The target was the translation elongation factor EFTs/EF1B dimerisation domain-containing protein from Colossusvirus.

Target sequence: MSVGRISTYTHSDKITPNKGAAVVKVTCQTDFAAKTDEFIAFADKVAKFSFASLVVAGDISGWKQVIESFPDLEEERQALSKTLKETVTVEDIVILTL

Starting nanobody, numbered sequentially along the chain: QVQLQESGGGLVQAGGSLRLSCAASGNISSIIGEGWYRQAPGKERELVASITSRGSTYYADSVKGRFTISRDNAKNTVYLQMNSLKPEDTAVYYCAAIVYSGDDFDSVDGDIEIYWGQGTQVTVSS

Backbone model:
Amino acid sequence: MSVGRISTYTHSDKITPNKGAAVVKVTCQTDFAAKTDEFIAFADKVAKFSFASLVVAGDISGWKQVIESFPDLEEERQALSKTLKETVTVEDIVILTL
Amino acid sequence: QVQLQESGGGLVQAGGSLRLSCAASGNISSIIGEGWYRQAPGKERELVASITSRGSTYYADSVKGRFTISRDNAKNTVYLQMNSLKPEDTAVYYCAAIVYSGDDFDSVDGDIEIYWGQGTQVTVSS
């Protein structure tokens, strides 16, 4: 059983709600770290920017593709890992679109 | 709000070149990426090329080596240089901007929004 957060982002246009969604799995080692505002905010941002990366790059196979579009996110992951003294990992990204 | 204005489309013979421009106005500091999409009659709109605010670029396989995307930050304008044009490139080309509506990258309250230009026709004759 992994420790961390499953974050989601749902994208809608004006006509069709829930037009697309991103689901991301971000892990760390302790429940204490996973409950911090900083960890939660990072995981939620990963979901949003993973969806944005699909729009910009046309295909997302994982974290490496996301950070090619938005390299500041990898800097944030590393800074968060250092602050929490835990390994923060973006494990999975799944995006569905209509 | 972001407004996008495309220009530079037209009719060109196969093998020729065109440069499309997309001028952005409004809340341009919120733009995190821009791209060119195209749509031929009876086909779905497809991503052709994109560039992020940090300068990372993407190209569809069908245009690699022929098209180049670039940005002039002083003019808030993104360009698509299209060389070695083929009849298969005939489409309406749309500029899109991807906006994070928070005040900065660190804001957790922002949303992703996508803004579209009106489109410019590119026609490549044999």

Binding was never measured, and every structure and outcome described here is a computed prediction.

## Asp111Glu

Asp111, in the binder's CDR3, only grazed target Lys48. After Asp111Glu, predicted binding was essentially unchanged. The longer glutamate found no lasting partner, although binder Ile114 gained contact with target His11. The starting design remained the template.

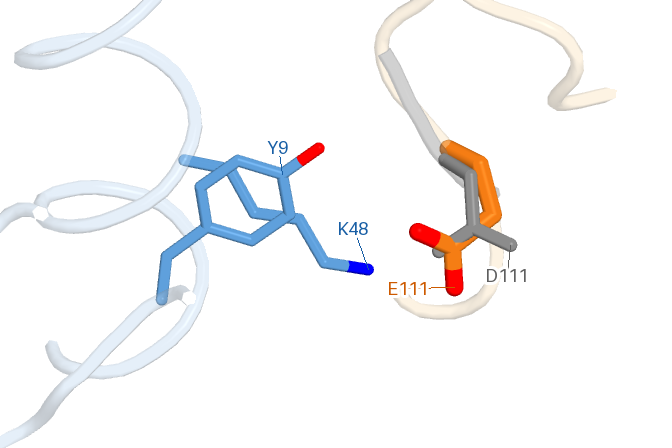
Asp111Glu near target Tyr9 and Lys48, with the old side chain in gray, the new one in orange and target residues in blue. Throughout, dashed lines are the polar contacts of just the one model drawn; the description keeps to bonds found in a majority of the models.

## Tyr58Phe

Tyr58, in the binder's CDR2, rested against target Ala57. With Tyr58Phe, the binder was predicted to bind far better. The phenylalanine ring lay against target Val56, Ala57, Glu68 and Ser69, suggesting that removal of the hydroxyl let it settle into a site poorly suited to a polar tip. This variant became the template.

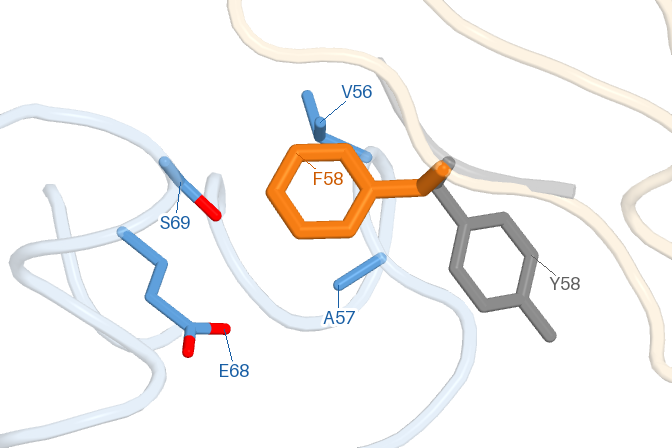
Tyr58Phe with target Val56, Ala57, Glu68 and Ser69.

## Ser56Asn

Binder Ser56, also in CDR2, formed a hydrogen bond to the backbone of target Glu68. Following Ser56Asn, the binder was expected to hold the target about as tightly as the template did. Asparagine kept that bond, apparently doing the same job as serine, and the change was not retained.

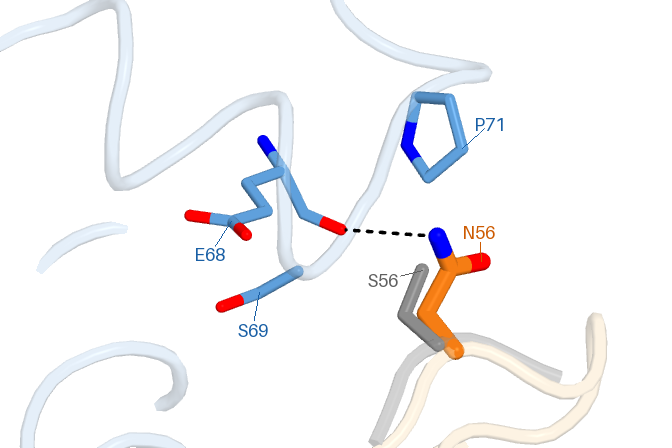
Ser56Asn with target Glu68, Ser69 and Pro71.

## Tyr100Asp

Tyr100, in the binder's CDR3, lay against target Phe49. On this prediction, Tyr100Asp made little difference to binding. Aspartate gave up the aromatic contact and formed a salt bridge with target Lys48, while binder Val108 lost its contact with target Ala41 and its backbone hydrogen bond to Lys48. The new charge pair may have offset these losses. The template kept tyrosine.

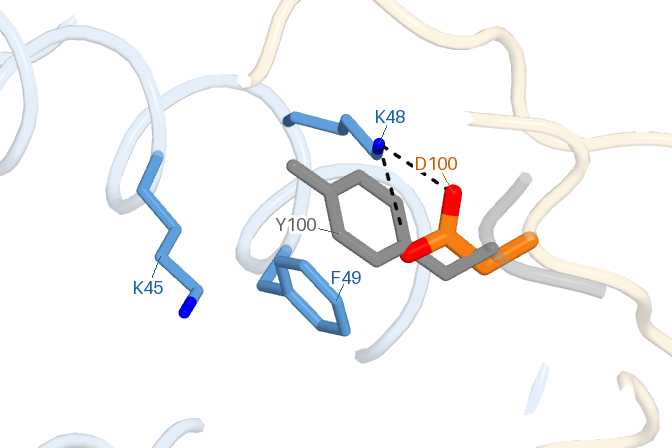
Tyr100Asp with target Lys45, Lys48 and Phe49.

## Tyr100Ile

Tyr100Ile replaced the same binder ring, next to target Phe49, with a branched aliphatic side chain. Modelled binding was reduced. Isoleucine contacted target Lys48 and Phe49, and binder Ile112 gained target His11 and Phe51, but binder Ile32 lost Phe49. Isoleucine probably covered Phe49 less well than a ring, with no salt bridge to compensate. It was set aside.

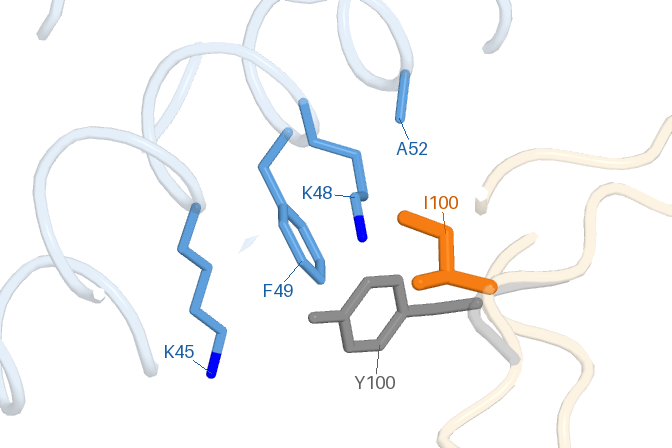
Tyr100Ile with target Lys45, Lys48, Phe49 and Ala52.

## Tyr100Pro

Tyr100Pro exchanged the binder's aromatic partner for target Phe49 for a residue that constrains the backbone. The binder ended up with far worse predicted binding. Proline still touched Phe49, and binder Phe105 gained packing against target Lys45, while Val108 lost its hold on target Ala41 and Lys48. That loss had been tolerated with aspartate, so the contacts did not explain the drop; proline may have strained the loop. The template stood.

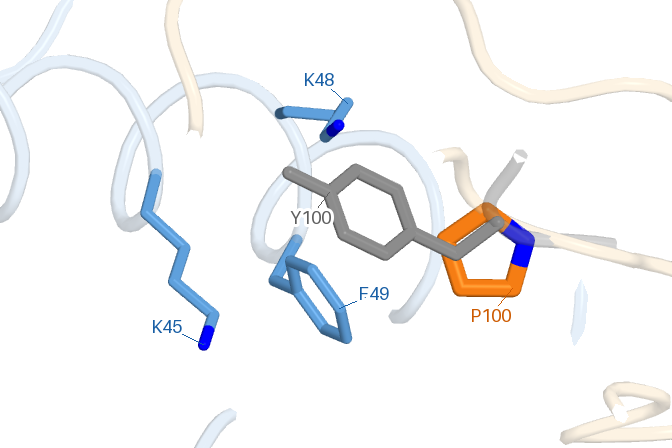
Tyr100Pro with target Lys45, Lys48 and Phe49.

## Ser29Arg

Ser29, in the binder's CDR1, had no persistent contact with the target. Following Ser29Arg, the binder was expected to bind about as tightly as before. Arginine found no partner either, presumably because this position lay too far from the target, and serine was kept.

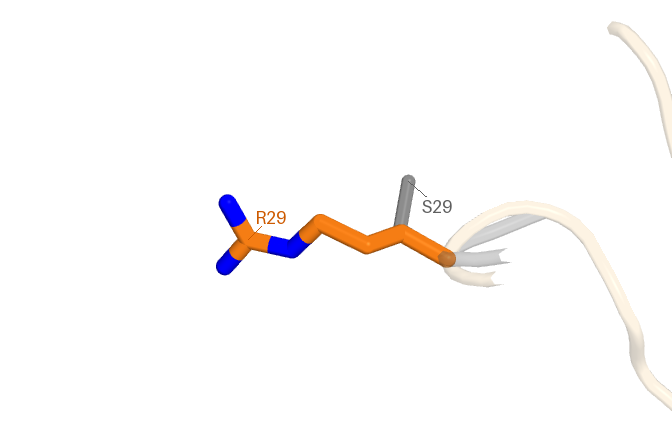
Ser29Arg, with no target residue close enough to be drawn.

## Asp111Trp

In the template, binder Asp111 brushed target Tyr9 and Lys48. The prediction for Asp111Trp was binding of much the same strength. Tryptophan only skimmed Tyr9, and binder Val108 again lost its contacts with target Ala41 and Lys48. Since both glutamate and tryptophan were tolerated, side chain 111 seemed to contribute little. The change was not adopted.

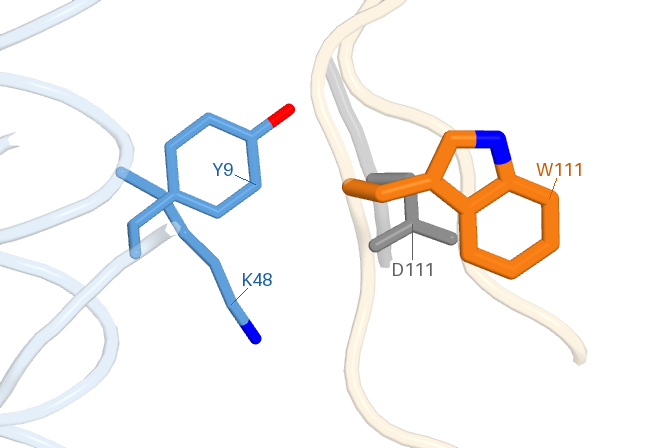
Asp111Trp with target Tyr9 and Lys48.

## Ile28Thr

Ile28, in the binder's CDR1, made no lasting contact with the target. Computed binding after Ile28Thr was about the same. The smaller, more polar threonine also stayed clear of the target, consistent with a position outside the interface. The template was left as it was.

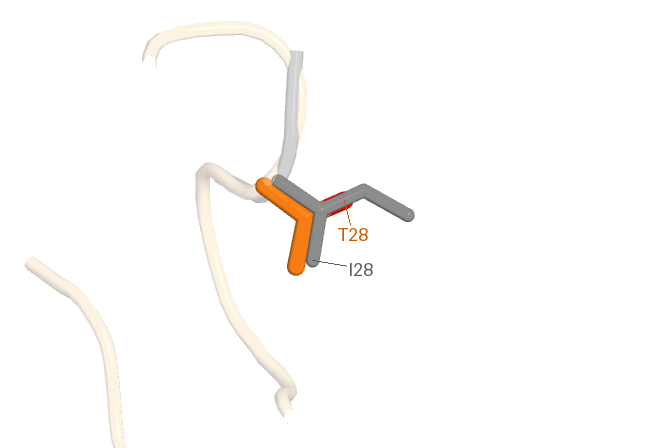
Ile28Thr, with no target residue near enough to be shown.

## Phe58Leu

Binder Phe58 lay against target Val56, Ala57, Glu68 and Ser69. With Phe58Leu, the binder was predicted to bind far worse. The complex could not be modelled reliably, so no new contacts could be assigned. Leucine is hydrophobic but lacks a broad, flat face, which suggested that shape mattered here as well as low polarity. Phenylalanine was retained.

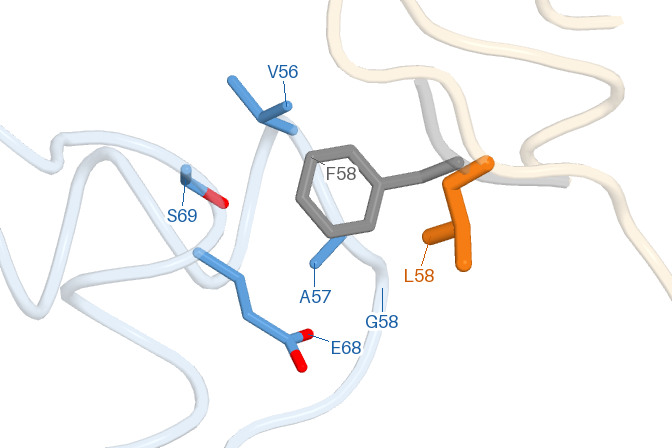
Phe58Leu with target Val56, Ala57, Gly58, Glu68 and Ser69.

## Ile112Thr

Ile112, in the binder's CDR3, nestled against target Tyr9, Lys48 and Ala52 and made a backbone hydrogen bond with Tyr9. Following Ile112Thr, the binder was expected to bind far less tightly. No dependable placement on the target emerged. Threonine is shorter and carries a hydroxyl, so it probably could not supply the nonpolar packing that anchored this part of the loop. Isoleucine stayed.

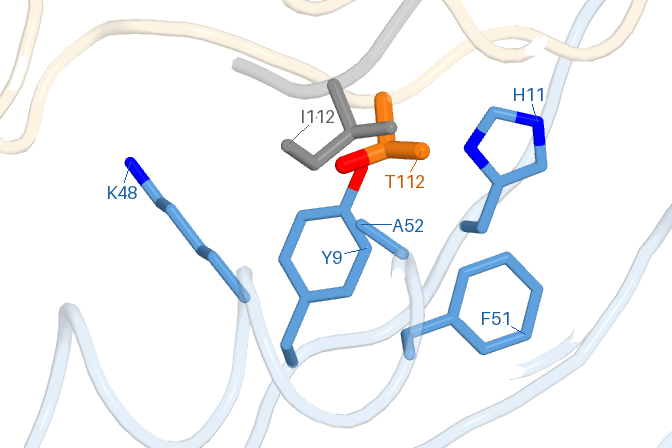
Ile112Thr with target Tyr9, His11, Lys48, Phe51 and Ala52.

## Tyr100Arg

Tyr100Arg put a long, positively charged side chain in place of the binder ring that contacted target Phe49. On this prediction, binding became far weaker. The binder's position was too uncertain for contacts to be read. Repulsion from target Lys45 and Lys48 was a plausible cause, given that negatively charged aspartate had been tolerated. The change was discarded.

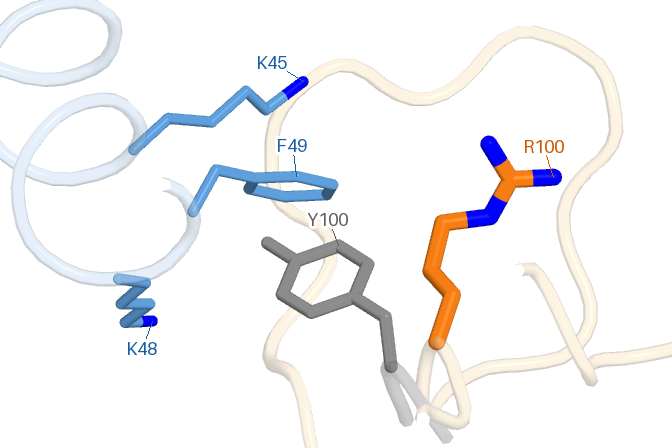
Tyr100Arg with target Lys45, Lys48 and Phe49.

## Phe58Ile

Phe58Ile removed the binder ring that spanned target Val56, Ala57, Glu68 and Ser69. Modelled binding was greatly reduced. Isoleucine reached only Ala57 and, like leucine, seemed unable to cover the surface served by a flat ring. The template kept Phe58.

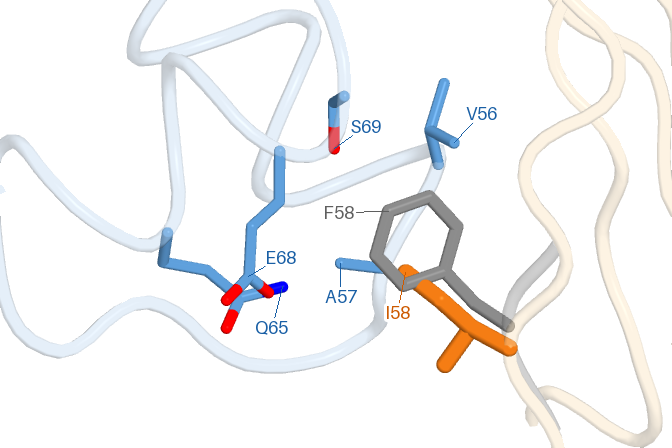
Phe58Ile with target Val56, Ala57, Gln65, Glu68 and Ser69.

## Tyr100Val

Tyr100Val substituted a small branched side chain for the binder tyrosine beside target Phe49. The binder ended up with worse predicted binding. Valine made only glancing contact with target Lys48 and Phe49. Binder Ile112 gained target His11 and Phe51, while Val108 lost target Ala41. As with isoleucine, the likely shortcoming was that valine offered neither a ring nor a complementary charge. It was not carried forward.

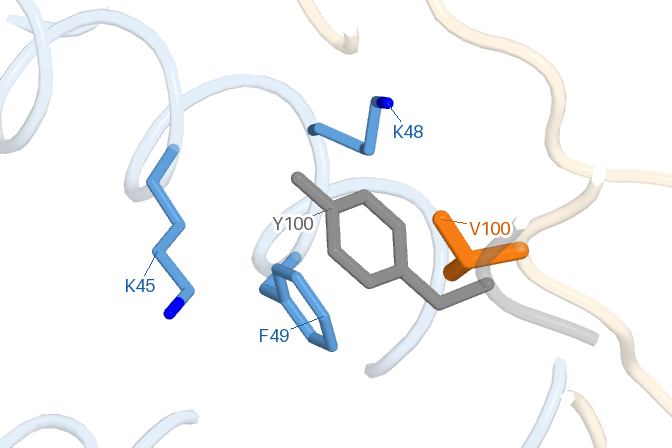
Tyr100Val with target Lys45, Lys48 and Phe49.

## Ser56Lys

The template still had binder Ser56 hydrogen-bonded to the backbone of target Glu68. Following Ser56Lys, the binder was expected to bind more tightly. Lysine lay along Glu68 and formed a salt bridge with it, in place of the backbone bond. Its reach and positive charge, which serine and asparagine lacked, probably accounted for the gain, even though binder Val108 lost its backbone hydrogen bond to target Lys48. This variant, carrying Tyr58Phe + Ser56Lys, became the template.

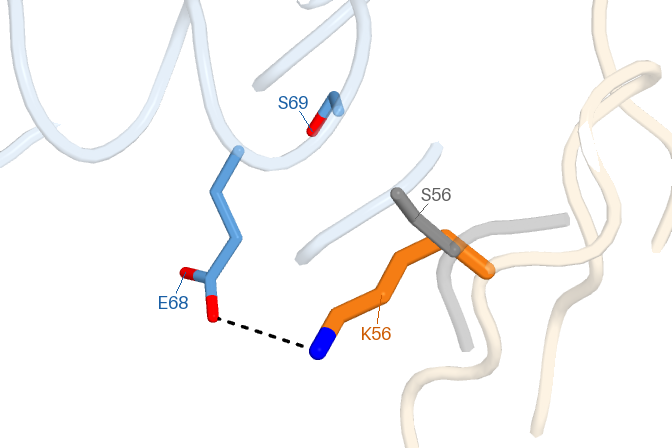
Ser56Lys with target Glu68 and Ser69.

## Phe58His

Phe58His placed a smaller, polar ring where the binder's phenylalanine met target Val56, Ala57, Glu68 and Ser69. On this prediction, binding became far weaker. Histidine retained only the Ala57 contact, as had been seen with tyrosine and isoleucine. Taken together, the variants at this position suggested a need for a ring that was both flat and nonpolar. The template was unchanged.

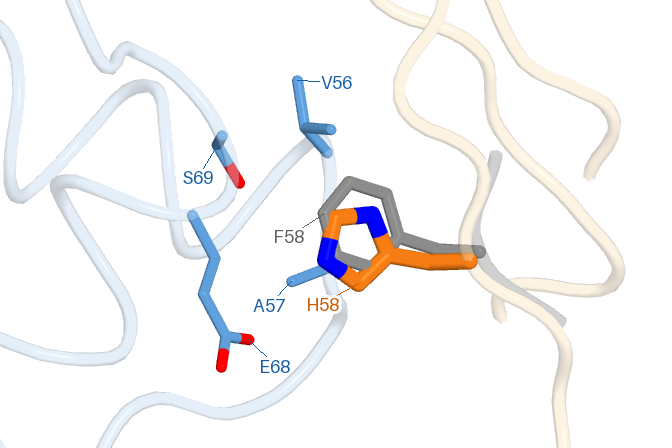
Phe58His with target Val56, Ala57, Glu68 and Ser69.

## Gly33Ala

Gly33, in the binder's CDR1, had no regular contact with the target. Predicted binding after Gly33Ala was improved. The added methyl group lightly touched target Val56. So slight a contact did not fully explain the gain, and alanine may also have steadied the backbone. This variant became the template.

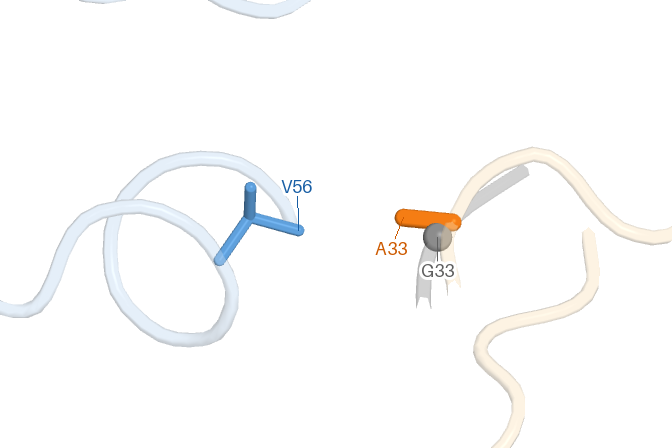
Gly33Ala with target Val56.

## The resulting design

The best design carried Gly33Ala + Ser56Lys + Tyr58Phe. Its interface was modelled with confidence, and it was predicted to bind far better than the starting nanobody.

Final sequence: QVQLQESGGGLVQAGGSLRLSCAASGNISSIIAEGWYRQAPGKERELVASITSRGKTFYADSVKGRFTISRDNAKNTVYLQMNSLKPEDTAVYYCAAIVYSGDDFDSVDGDIEIYWGQGTQVTVSS

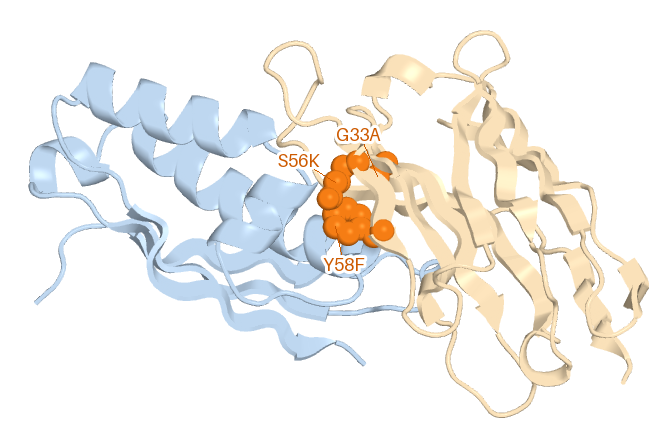
The whole final complex, with the target in pale blue, the binder in pale orange and the side chains that differ from the start as orange spheres.

## What the predictions favored

Against this target, the predictions favored a flat, nonpolar ring at binder position 58, covering target Val56, Ala57, Glu68 and Ser69. Tyrosine, histidine, leucine and isoleucine all fared far worse than phenylalanine. Nearby, they favored lysine at binder position 56, paired with target Glu68, and alanine over glycine at binder position 33, beside target Val56.

In CDR3, they favored keeping hydrophobic Ile112 against target Tyr9, Lys48 and Ala52, and Tyr100 against target Lys45 and Phe49. Aspartate was the only tested substitute that matched Tyr100. The changes to avoid were threonine at 112 and branched aliphatic residues at 100, where proline and positively charged arginine were worse still. Binder positions 28, 29 and 111 were indifferent to the changes tried.

Other contacts persisted but were never varied, so their side-chain preferences remained untested. Binder Ile32 met target Phe49 and Phe70, Arg54 formed a salt bridge with target Asp72, and binder Tyr37, Leu47, Ser50, Ile98 and Ile114 surrounded the target's nonpolar stretch from Val55 to Ala57.